# Reading a Binder Interface, One Substitution at a Time

The target is a histidine phosphatase family protein from Zooshikellaceae, possibly one domain of a longer chain.

Target sequence: MKELILLRHAKSSWKDSTLEDFDRPLNKRGKTVAPQMGQLLADVGWVPQYIIASPAKRCRATTKLLLPYFKIKSKNVQWEEMIYEAPTSALYTVISEVPDKISSLMVIGHNPGLEMLATELDSAFPGHLTTCAAVCIDLPISHWRDIGPDAGKVRECLRPKEVLTRDQRT

Starting binder, a 76-residue minibinder: MTPPEQALRVIELYAAGDSSEATIALTEELIAIFSRRAAEDHDIGDGIEVANFPGYTARDIVETLRFILRRLREAQ

Computed backbone of the complex, before any changes:
């Protein structure tokens, strides 16, 4: 049994039009919400053994804000360029290579790829992976290389607007 | 056509396998338009829902269009 947690990066800033997309930072709300989600994920036991994350600035920042709540060492974070703006085929490739001793994996990345992947793994998932939302997918597989369409069941999707108070999000 | 209608058209063209220069050019133009709209959304709240895209804001549309643009360029 494998657990896959897909987390969309926290809200990013669009104010500086001179930046390349890769370099767009988190905005103030993103910086506020990410630690709150980190605490919530820890409280409900959604703590990964290993993280694969896009190296885009907004994903790096989101990951670094979550790490203290997971008590995971930086050596268990893989910065993976293939995750940046990735189609589901690239996401499957990256995930399929994870060592099988890892039973709980978090992928921190971008839509539409993460939302599409969740829907492919479980067609009952209705979508709407909002910024800093996490969807947990239970995979009744023994090997990460067996990941593929219909391989999982969404346990739950935790979205900041649904699970945090208004004061926490501002 | 409004920019949201054009964005739906790009999605339809992409789903049909169209990778023409015209589709690429329209996608690039729409990324610029929706990026400006995303910048006009405030840093608080959920942003403004885009017409024809229930539950999605301008920043969601930019991410989808960038994804599509990358696929279109790879098909060239």
């Amino acid at each position: 049994m494998k657990e896959l947690i897909l987390l969309r990066h926290a809200k990013s800033s669009w104010k500086d039009s001179t930046l390349e997309d890769f370099d767009r930072p988190l905005n103030k709300r993103g910086k506020t919400v990410a630690p709150q989600m980190g605490q919530l994920l820890a409280d409900v036991g959604w703590v990964p053994q290993y993280i694969i994350a896009s190296p885009a600035k907004r994903c790096r920042a989101t990951t670094k804000l979550l790490l203290p709540y997971f008590k995971i060492k930086s050596k268990n974070v893989q910065w993976e360029e293939m995750i940046y703006e990735a189609p589901t085929s690239a996401l499957y490739t990256v995930i399929s290579e994870v060592p099988d001793k890892i039973s709980s994996l978090m992928v921190i990345g971008h839509n539409p790829g993460l939302e599409m992947l969740a829907t492919e793994l479980d067609s009952a998932f209705p979508g709407h992976l909002t910024t800093c939302a996490a969807v947990c997918i239970d995979l009744p597989i023994s090997h990460w290389r067996d990941i593929g369409p219909d391989a999982g069941k969404v346990r739950e999707c935790l979205r900041p607007k649904e699970v945090l108070t208004r004061d926490q999000r501002t | 056509m409004t920019p949201p209608e054009q964005a739906l058209r790009v999605i339809e063209l992409y789903a049909a396998g169209d990778s023409s220069e015209a589709t690429i050019a329209l996608t690039e133009e729409l990324i610029a338009i929706f990026s400006r709209r995303a910048a006009e959304d405030h840093d608080i709240g959920d942003g403004i829902e885009v017409a024809n895209f229930p539950g999605y804001t301008a920043r969601d549309i930019v991410e989808t269009l960038r994804f599509i643009l990358r696929r279109l360029r790879e098909a060239q």

Everything said here about structure or binding comes from a structure prediction model; none of it has been measured in a laboratory.

## E63R

Glu63 sits on helix 3 of the binder. What happens when this acid becomes a base, as E63R?

Result: the mutant ranks far worse in predicted affinity, and the starting design stays the template. In the template, Glu63 forms a salt bridge with the target's Arg8 and a hydrogen bond with its His9. The model can't place the new arginine reliably, so no replacement contact can be named. The likely reason is charge: an arginine can't pair with Arg8 as a glutamate does.

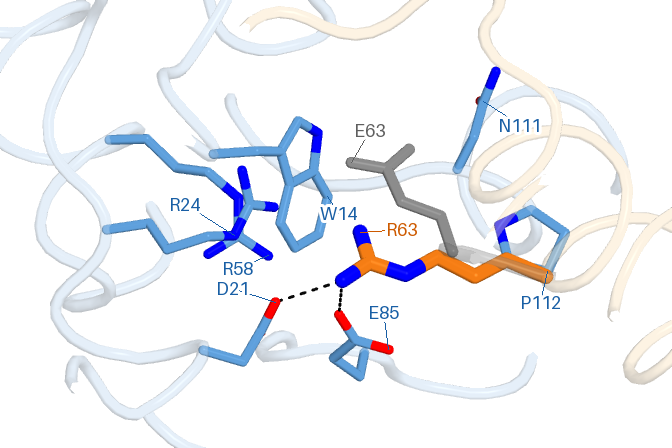
Close-up of E63R, with the old side chain gray, the new one orange and target residues, including Arg24, Arg58 and Asn111, blue. Throughout, dashed lines are the polar contacts of just the one model drawn; the text counts only contacts that most of the models share.

## G45A/R59E

This mutant changes a loop residue, Gly45, to alanine and a helix 3 residue, Arg59, to glutamate. Does the pair improve on the template?

Result: predicted affinity increases by a large margin, and both substitutions are carried forward. Arg59 lay against the target's Lys11 and Trp14, with its positive charge close to that of Lys11. Glu59 still rests on Trp14, but now forms a salt bridge with Lys11 and a hydrogen bond with Ser12. At position 45, the binder's backbone hydrogen bond moves from Lys11 to Arg29, and Glu63 also gains a salt bridge with Arg58. Swapping a repelled charge for an attracted one probably helps, though the pair was tested only together.

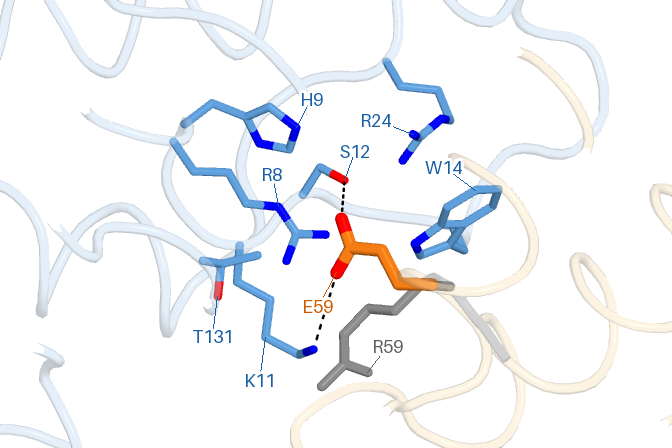
Close-up of R59E, with target residues including Lys11, Ser12 and Trp14.

## T64E/F67S

Both residues lie on helix 3. Can the binder take a glutamate at 64 and a small, polar serine at 67?

Result: this mutant is expected to bind far more weakly, so the template is unchanged. Phe67 had been nestled against the target's Ala86, Pro87, Pro112 and Met116; Ser67 keeps only Pro112. Residue 64 has little more than a glancing contact with Pro112 either way. Elsewhere, Asp46 loses its salt bridge with Lys161, while Arg66 and Arg71 lose packing on Glu85 and Pro87. The loss of a large nonpolar surface at 67 may explain much of the drop, but the two substitutions aren't separated.

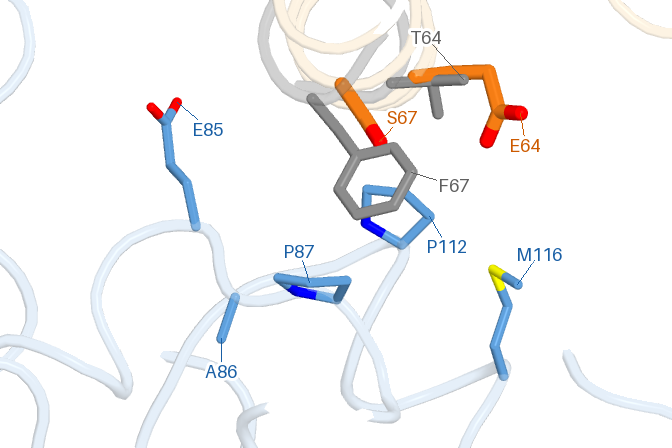
Close-up of T64E/F67S, with target residues Glu85, Ala86, Pro87, Pro112 and Met116.

## V62M/F67K

Here Val62 becomes methionine and Phe67 becomes lysine, both on helix 3. Does a long, charged side chain serve at 67 when 62 also changes?

Result: the mutant ranks far worse, and the template stands. Val62 packed against the target's Trp14, and Phe67 covered Ala86, Pro87, Pro112 and Met116. Neither new side chain is positioned with confidence, so their contacts can't be read. A charged lysine is probably a poor stand-in for phenylalanine on this largely nonpolar patch; how much the methionine matters is unknown.

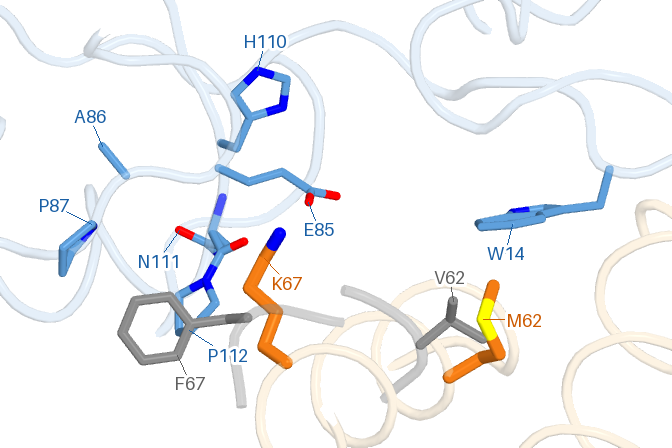
Close-up of V62M/F67K, with target residues including Trp14, Ala86, Pro87 and Pro112.

## E59G/T64S

On helix 3, Glu59 loses its side chain to become glycine, and Thr64 becomes serine. How much does the template depend on them?

Result: predicted affinity is about the same, so the template is kept. That is surprising on contacts alone. Glu59 gives up its salt bridge with the target's Lys11, its hydrogen bond with Ser12 and most of its contact with Trp14. The binder's Ser35 also loses its packing on Trp14, while residue 64 remains at the fringe near Pro112. The contacts don't explain why so little changes, and they warn against assigning Glu59 too much of the predicted strength.

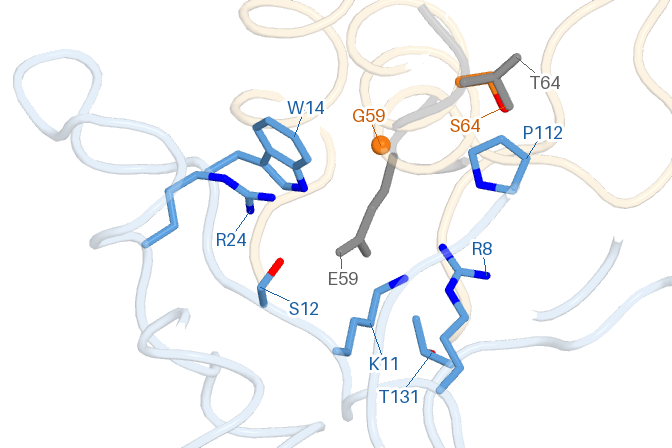
Close-up of E59G/T64S, with target residues including Lys11, Ser12, Trp14 and Pro112.

## E59F/R66M

Two charged helix 3 residues become nonpolar: Glu59 to phenylalanine and Arg66 to methionine. Can greasy contact replace charge?

Result: the pair is expected to hurt badly, and the template doesn't change. Phe59 touches the target's Lys11 and Trp14 but has neither the salt bridge nor the hydrogen bond of Glu59. Arg66 had salt bridges with Asp21 and Glu85 and a hydrogen bond with Tyr84; Met66 merely packs against Trp14 and Asp21. Asp46 and Phe67 lose contacts too. Leaving charged target residues without partners is a plausible cause, but the share owed to each substitution is unresolved.

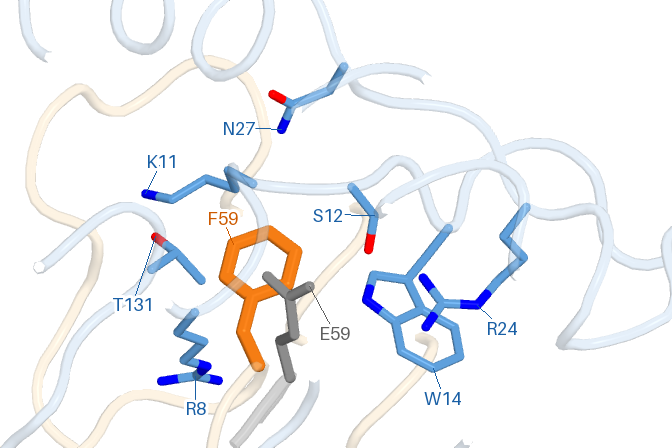
Close-up of E59F, with target residues including Lys11, Ser12, Trp14 and Asn27.

## T64L

Thr64, on helix 3, becomes the larger, nonpolar leucine. Is there something to gain beside the target's proline?

Result: essentially no change is predicted, and the template is retained. Thr64 makes only marginal contact with the target's Pro112, whereas Leu64 packs against it properly. One extra nonpolar contact at this spot seems to add little.

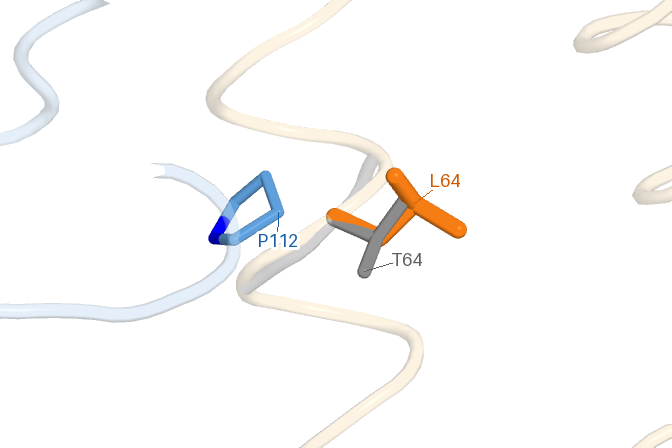
Close-up of T64L, with target residue Pro112.

## A39I/E59D

Ala39, on helix 2, becomes the bulkier isoleucine, while Glu59, on helix 3, becomes the shorter acid aspartate. Does the interface accept both changes of size?

Result: predicted affinity decreases, and the template stays in place. Both Ala39 and Ile39 pack on the target's Trp14. Asp59 preserves the salt bridge with Lys11 and the contact with Trp14, but not the hydrogen bond with Ser12. The shorter acid may reach less well, or the larger residue at 39 may fit less well; the paired test can't decide.

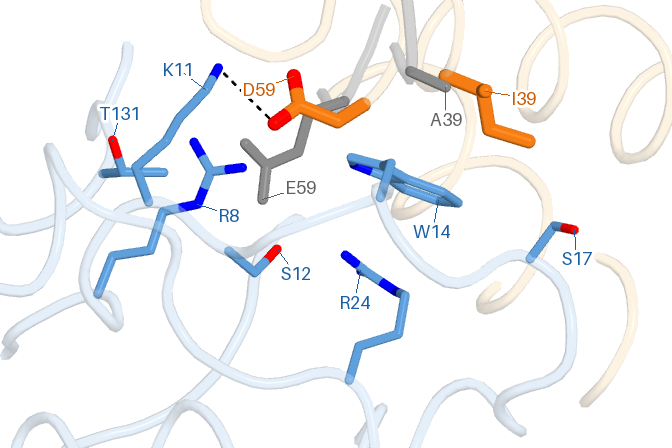
Close-up of A39I/E59D, with target residues including Lys11, Ser12 and Trp14.

## D46H

Asp46 is in a binder loop. What if its acid gives way to histidine?

Result: the mutant ranks level with the template, which is therefore kept. Asp46 forms salt bridges with the target's Arg29 and Lys161 and also packs on Lys161. His46 keeps only the packing. These salt bridges appear to contribute little on balance, perhaps because charges at such a site can also be satisfied by water.

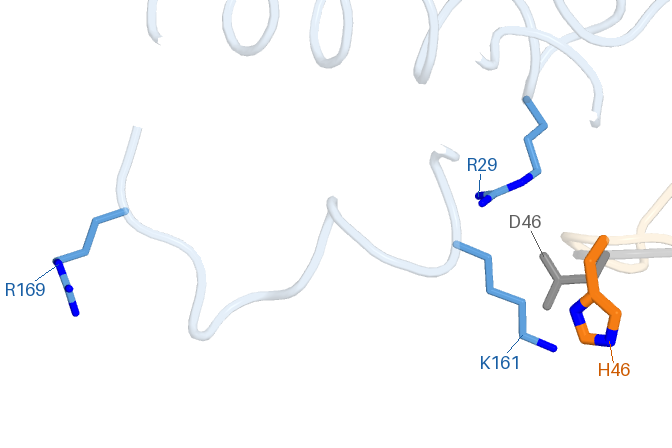
Close-up of D46H, with target residues Arg29, Lys161 and Arg169.

## E63K

Position 63 on helix 3 is tested again, this time with lysine in place of glutamate. Does a different base fare any better here?

Result: a large fall in affinity is predicted, and the template survives. Glu63 now bridges the target's Arg8 and Arg58 and hydrogen-bonds with His9. Lys63 instead brings its positive charge near Arg24 and Arg58. Arg66, Phe67 and Arg71 each lose a contact as well. Repulsion between like charges is the probable cause, in line with the result for arginine at this position.

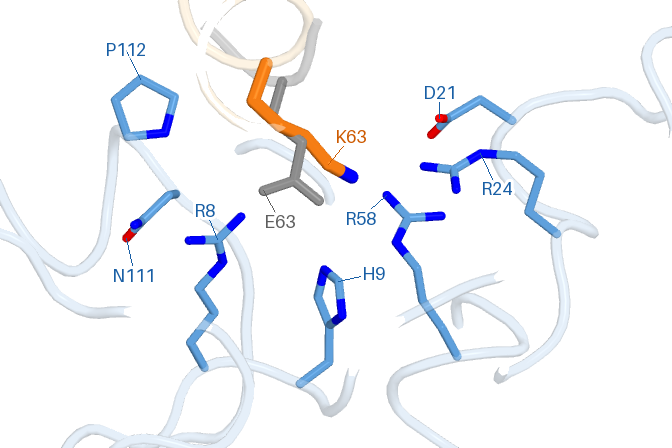
Close-up of E63K, with target residues including Arg8, His9, Arg24 and Arg58.

## E59I/V62M

On helix 3, Glu59 becomes isoleucine and Val62 becomes methionine. Would two nonpolar side chains suit the surface around the target's tryptophan?

Result: the mutant ranks far worse, so the template is unaltered. Ile59 and Met62 both pack on the target's Trp14, but Glu59's links to Lys11 and Ser12 are gone. The binder's Ser35 and Ala39 also lose their hold on Trp14, and His42 leaves Lys15, though Asp46 gains a salt bridge with Lys11. An uncharged residue can't pair with Lys11, yet that alone may not account for so large a drop.

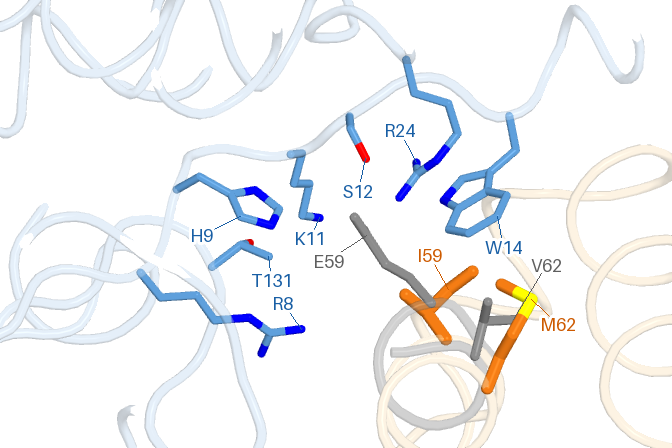
Close-up of E59I/V62M, with target residues including Lys11, Ser12 and Trp14.

## H42E

His42, on helix 2, becomes glutamate. Can an acid do more at this edge of the interface?

Result: this substitution is expected to help, and H42E joins the template. His42 only packed against the target's Lys15. Glu42 touches Ser13, Lys15 and Asn27, and its side chain hydrogen-bonds with Ser13, Asn27 and the backbone of Trp14. Nearby, Asp43 gains a salt bridge with Lys15, while Asp46 loses one with Lys161. The added polar contacts are a reasonable explanation for the gain.

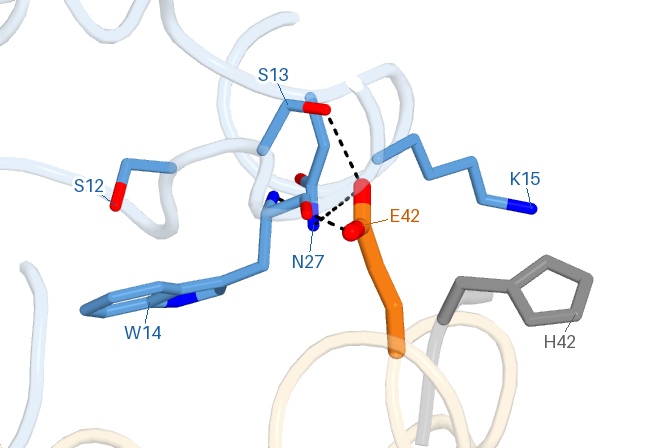
Close-up of H42E, with target residues Ser12, Ser13, Trp14, Lys15 and Asn27.

## R36E/R71Q

Arg36 on helix 2 becomes glutamate, and Arg71 on helix 3 becomes glutamine. Are these two positive charges needed?

Result: predicted affinity barely moves, leaving the template as it was. Residue 36 has no lasting contact with the target before or after. Arg71 hydrogen-bonds with the backbone of Glu85 and packs on Pro87; Gln71 only grazes Pro87. Phe67 also loses its contact with Met116. The Arg71 contacts may be worth little, though a compensating effect from position 36 can't be excluded.

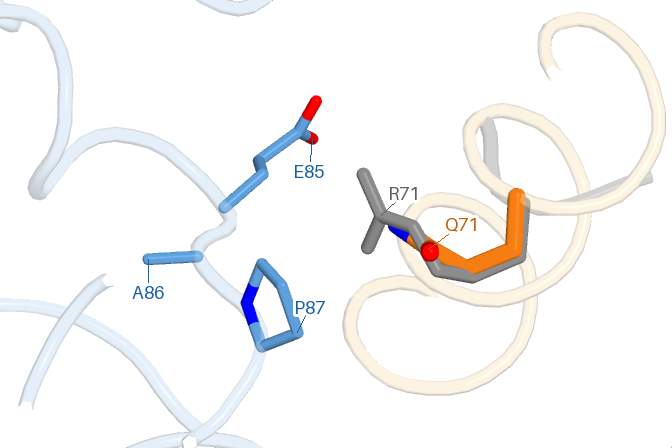
Close-up of R71Q, with target residues Glu85, Ala86 and Pro87.

## E63T/R70W

Two helix 3 residues change: Glu63 to the small, neutral threonine and Arg70 to the large aromatic tryptophan. Can the binder spare both charges?

Result: the mutant ranks worse, and the template holds. Thr63 makes only light contact with the target's Arg8, Asn111 and Pro112, in place of Glu63's salt bridges and hydrogen bond. Arg70 had a salt bridge with Glu85, but Trp70 finds no stable contact. Arg66, Phe67 and Arg71 lose contacts as well. Losing charge pairs at both positions likely contributes, in unknown proportions.

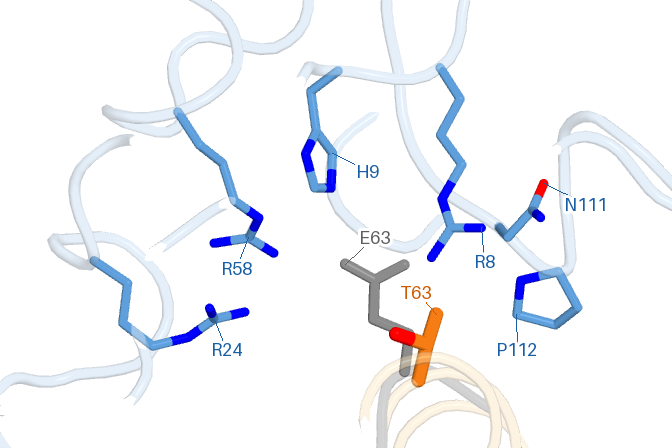
Close-up of E63T, with target residues including Arg8, His9, Arg58 and Asn111.

## E59S/E63I

Both helix 3 glutamates lose their charge, Glu59 to serine and Glu63 to isoleucine. Do a small polar residue and a nonpolar one suffice?

Result: predicted affinity drops, and the template remains. Ser59 hydrogen-bonds with and packs on the target's Trp14 but loses Lys11 and Ser12. Ile63 packs on Asn111, giving up Arg8, Arg58 and His9. A nonpolar side chain is an unlikely match for two arginines, but this test doesn't isolate position 63.

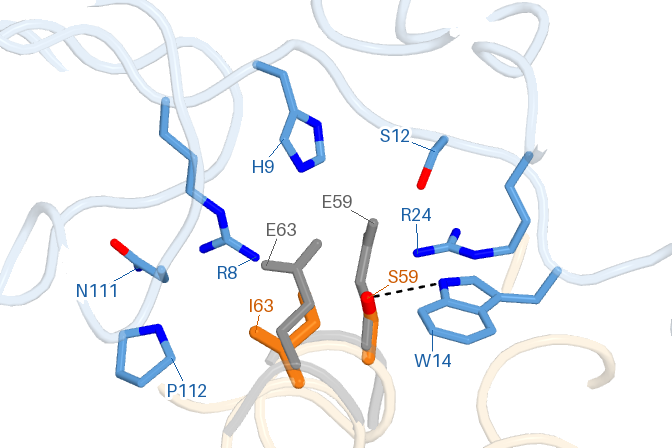
Close-up of E59S/E63I, with target residues including Arg8, His9, Trp14 and Asn111.

## D60V

Asp60, on helix 3, becomes valine. How much rests on this one acid?

Result: the substitution is expected to hurt severely, and the template is left unchanged. Asp60 forms a salt bridge with the target's Arg8, while Val60 has no steady contact. Tyr56 also loses its hydrogen bond with Glu115, and the contacts of Asp46 rearrange. Valine carries no charge to pair with Arg8, which probably accounts for part of the loss.

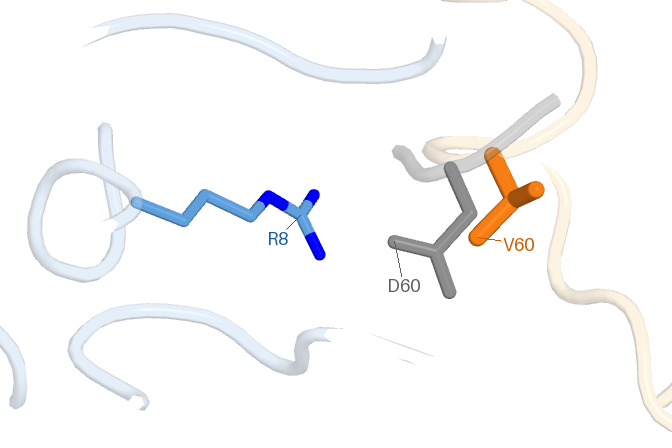
Close-up of D60V, with target residue Arg8.

## The final design

The best design overall is the H42E mutant, which also carries G45A and R59E. It ranks far better than the starting design in predicted affinity.

Final binder sequence: MTPPEQALRVIELYAAGDSSEATIALTEELIAIFSRRAAEDEDIADGIEVANFPGYTAEDIVETLRFILRRLREAQ

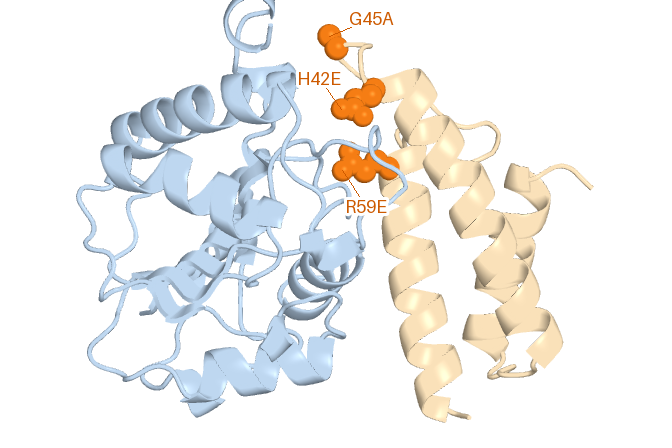
The whole final complex, with the target pale blue, the binder pale orange and the side chains that differ from the start shown as orange spheres.

## What this target wants from a binder

The predictions favor acids facing the target's basic surface. Position 60 needs its aspartate for Arg8, since valine alone is predicted to cost a great deal. Position 63 favors glutamate, near Arg8, Arg58 and His9; arginine and lysine should be avoided, and the neutral replacements did poorly in pairs. At 42, glutamate is favored for its polar contacts around Ser13 to Lys15 and Asn27.

Position 59 calls for more caution. Glutamate arrived with a large predicted gain, but glycine, paired with T64S, ranked about the same. Avoiding a positive charge beside Lys11 may matter more than the acid itself.

Position 67 appears to want a large nonpolar side chain such as phenylalanine against Ala86, Pro87, Pro112 and Met116. Serine and lysine both appeared in much weaker pairs. Position 62 keeps valine on Trp14, as methionine also appeared only in poor pairs. Arginine at 66 suits Asp21 and Glu85, although its replacement was never tested alone.

Positions 46 and 64 look tolerant, and 71 may be too. A contact there is no assurance of a predicted gain.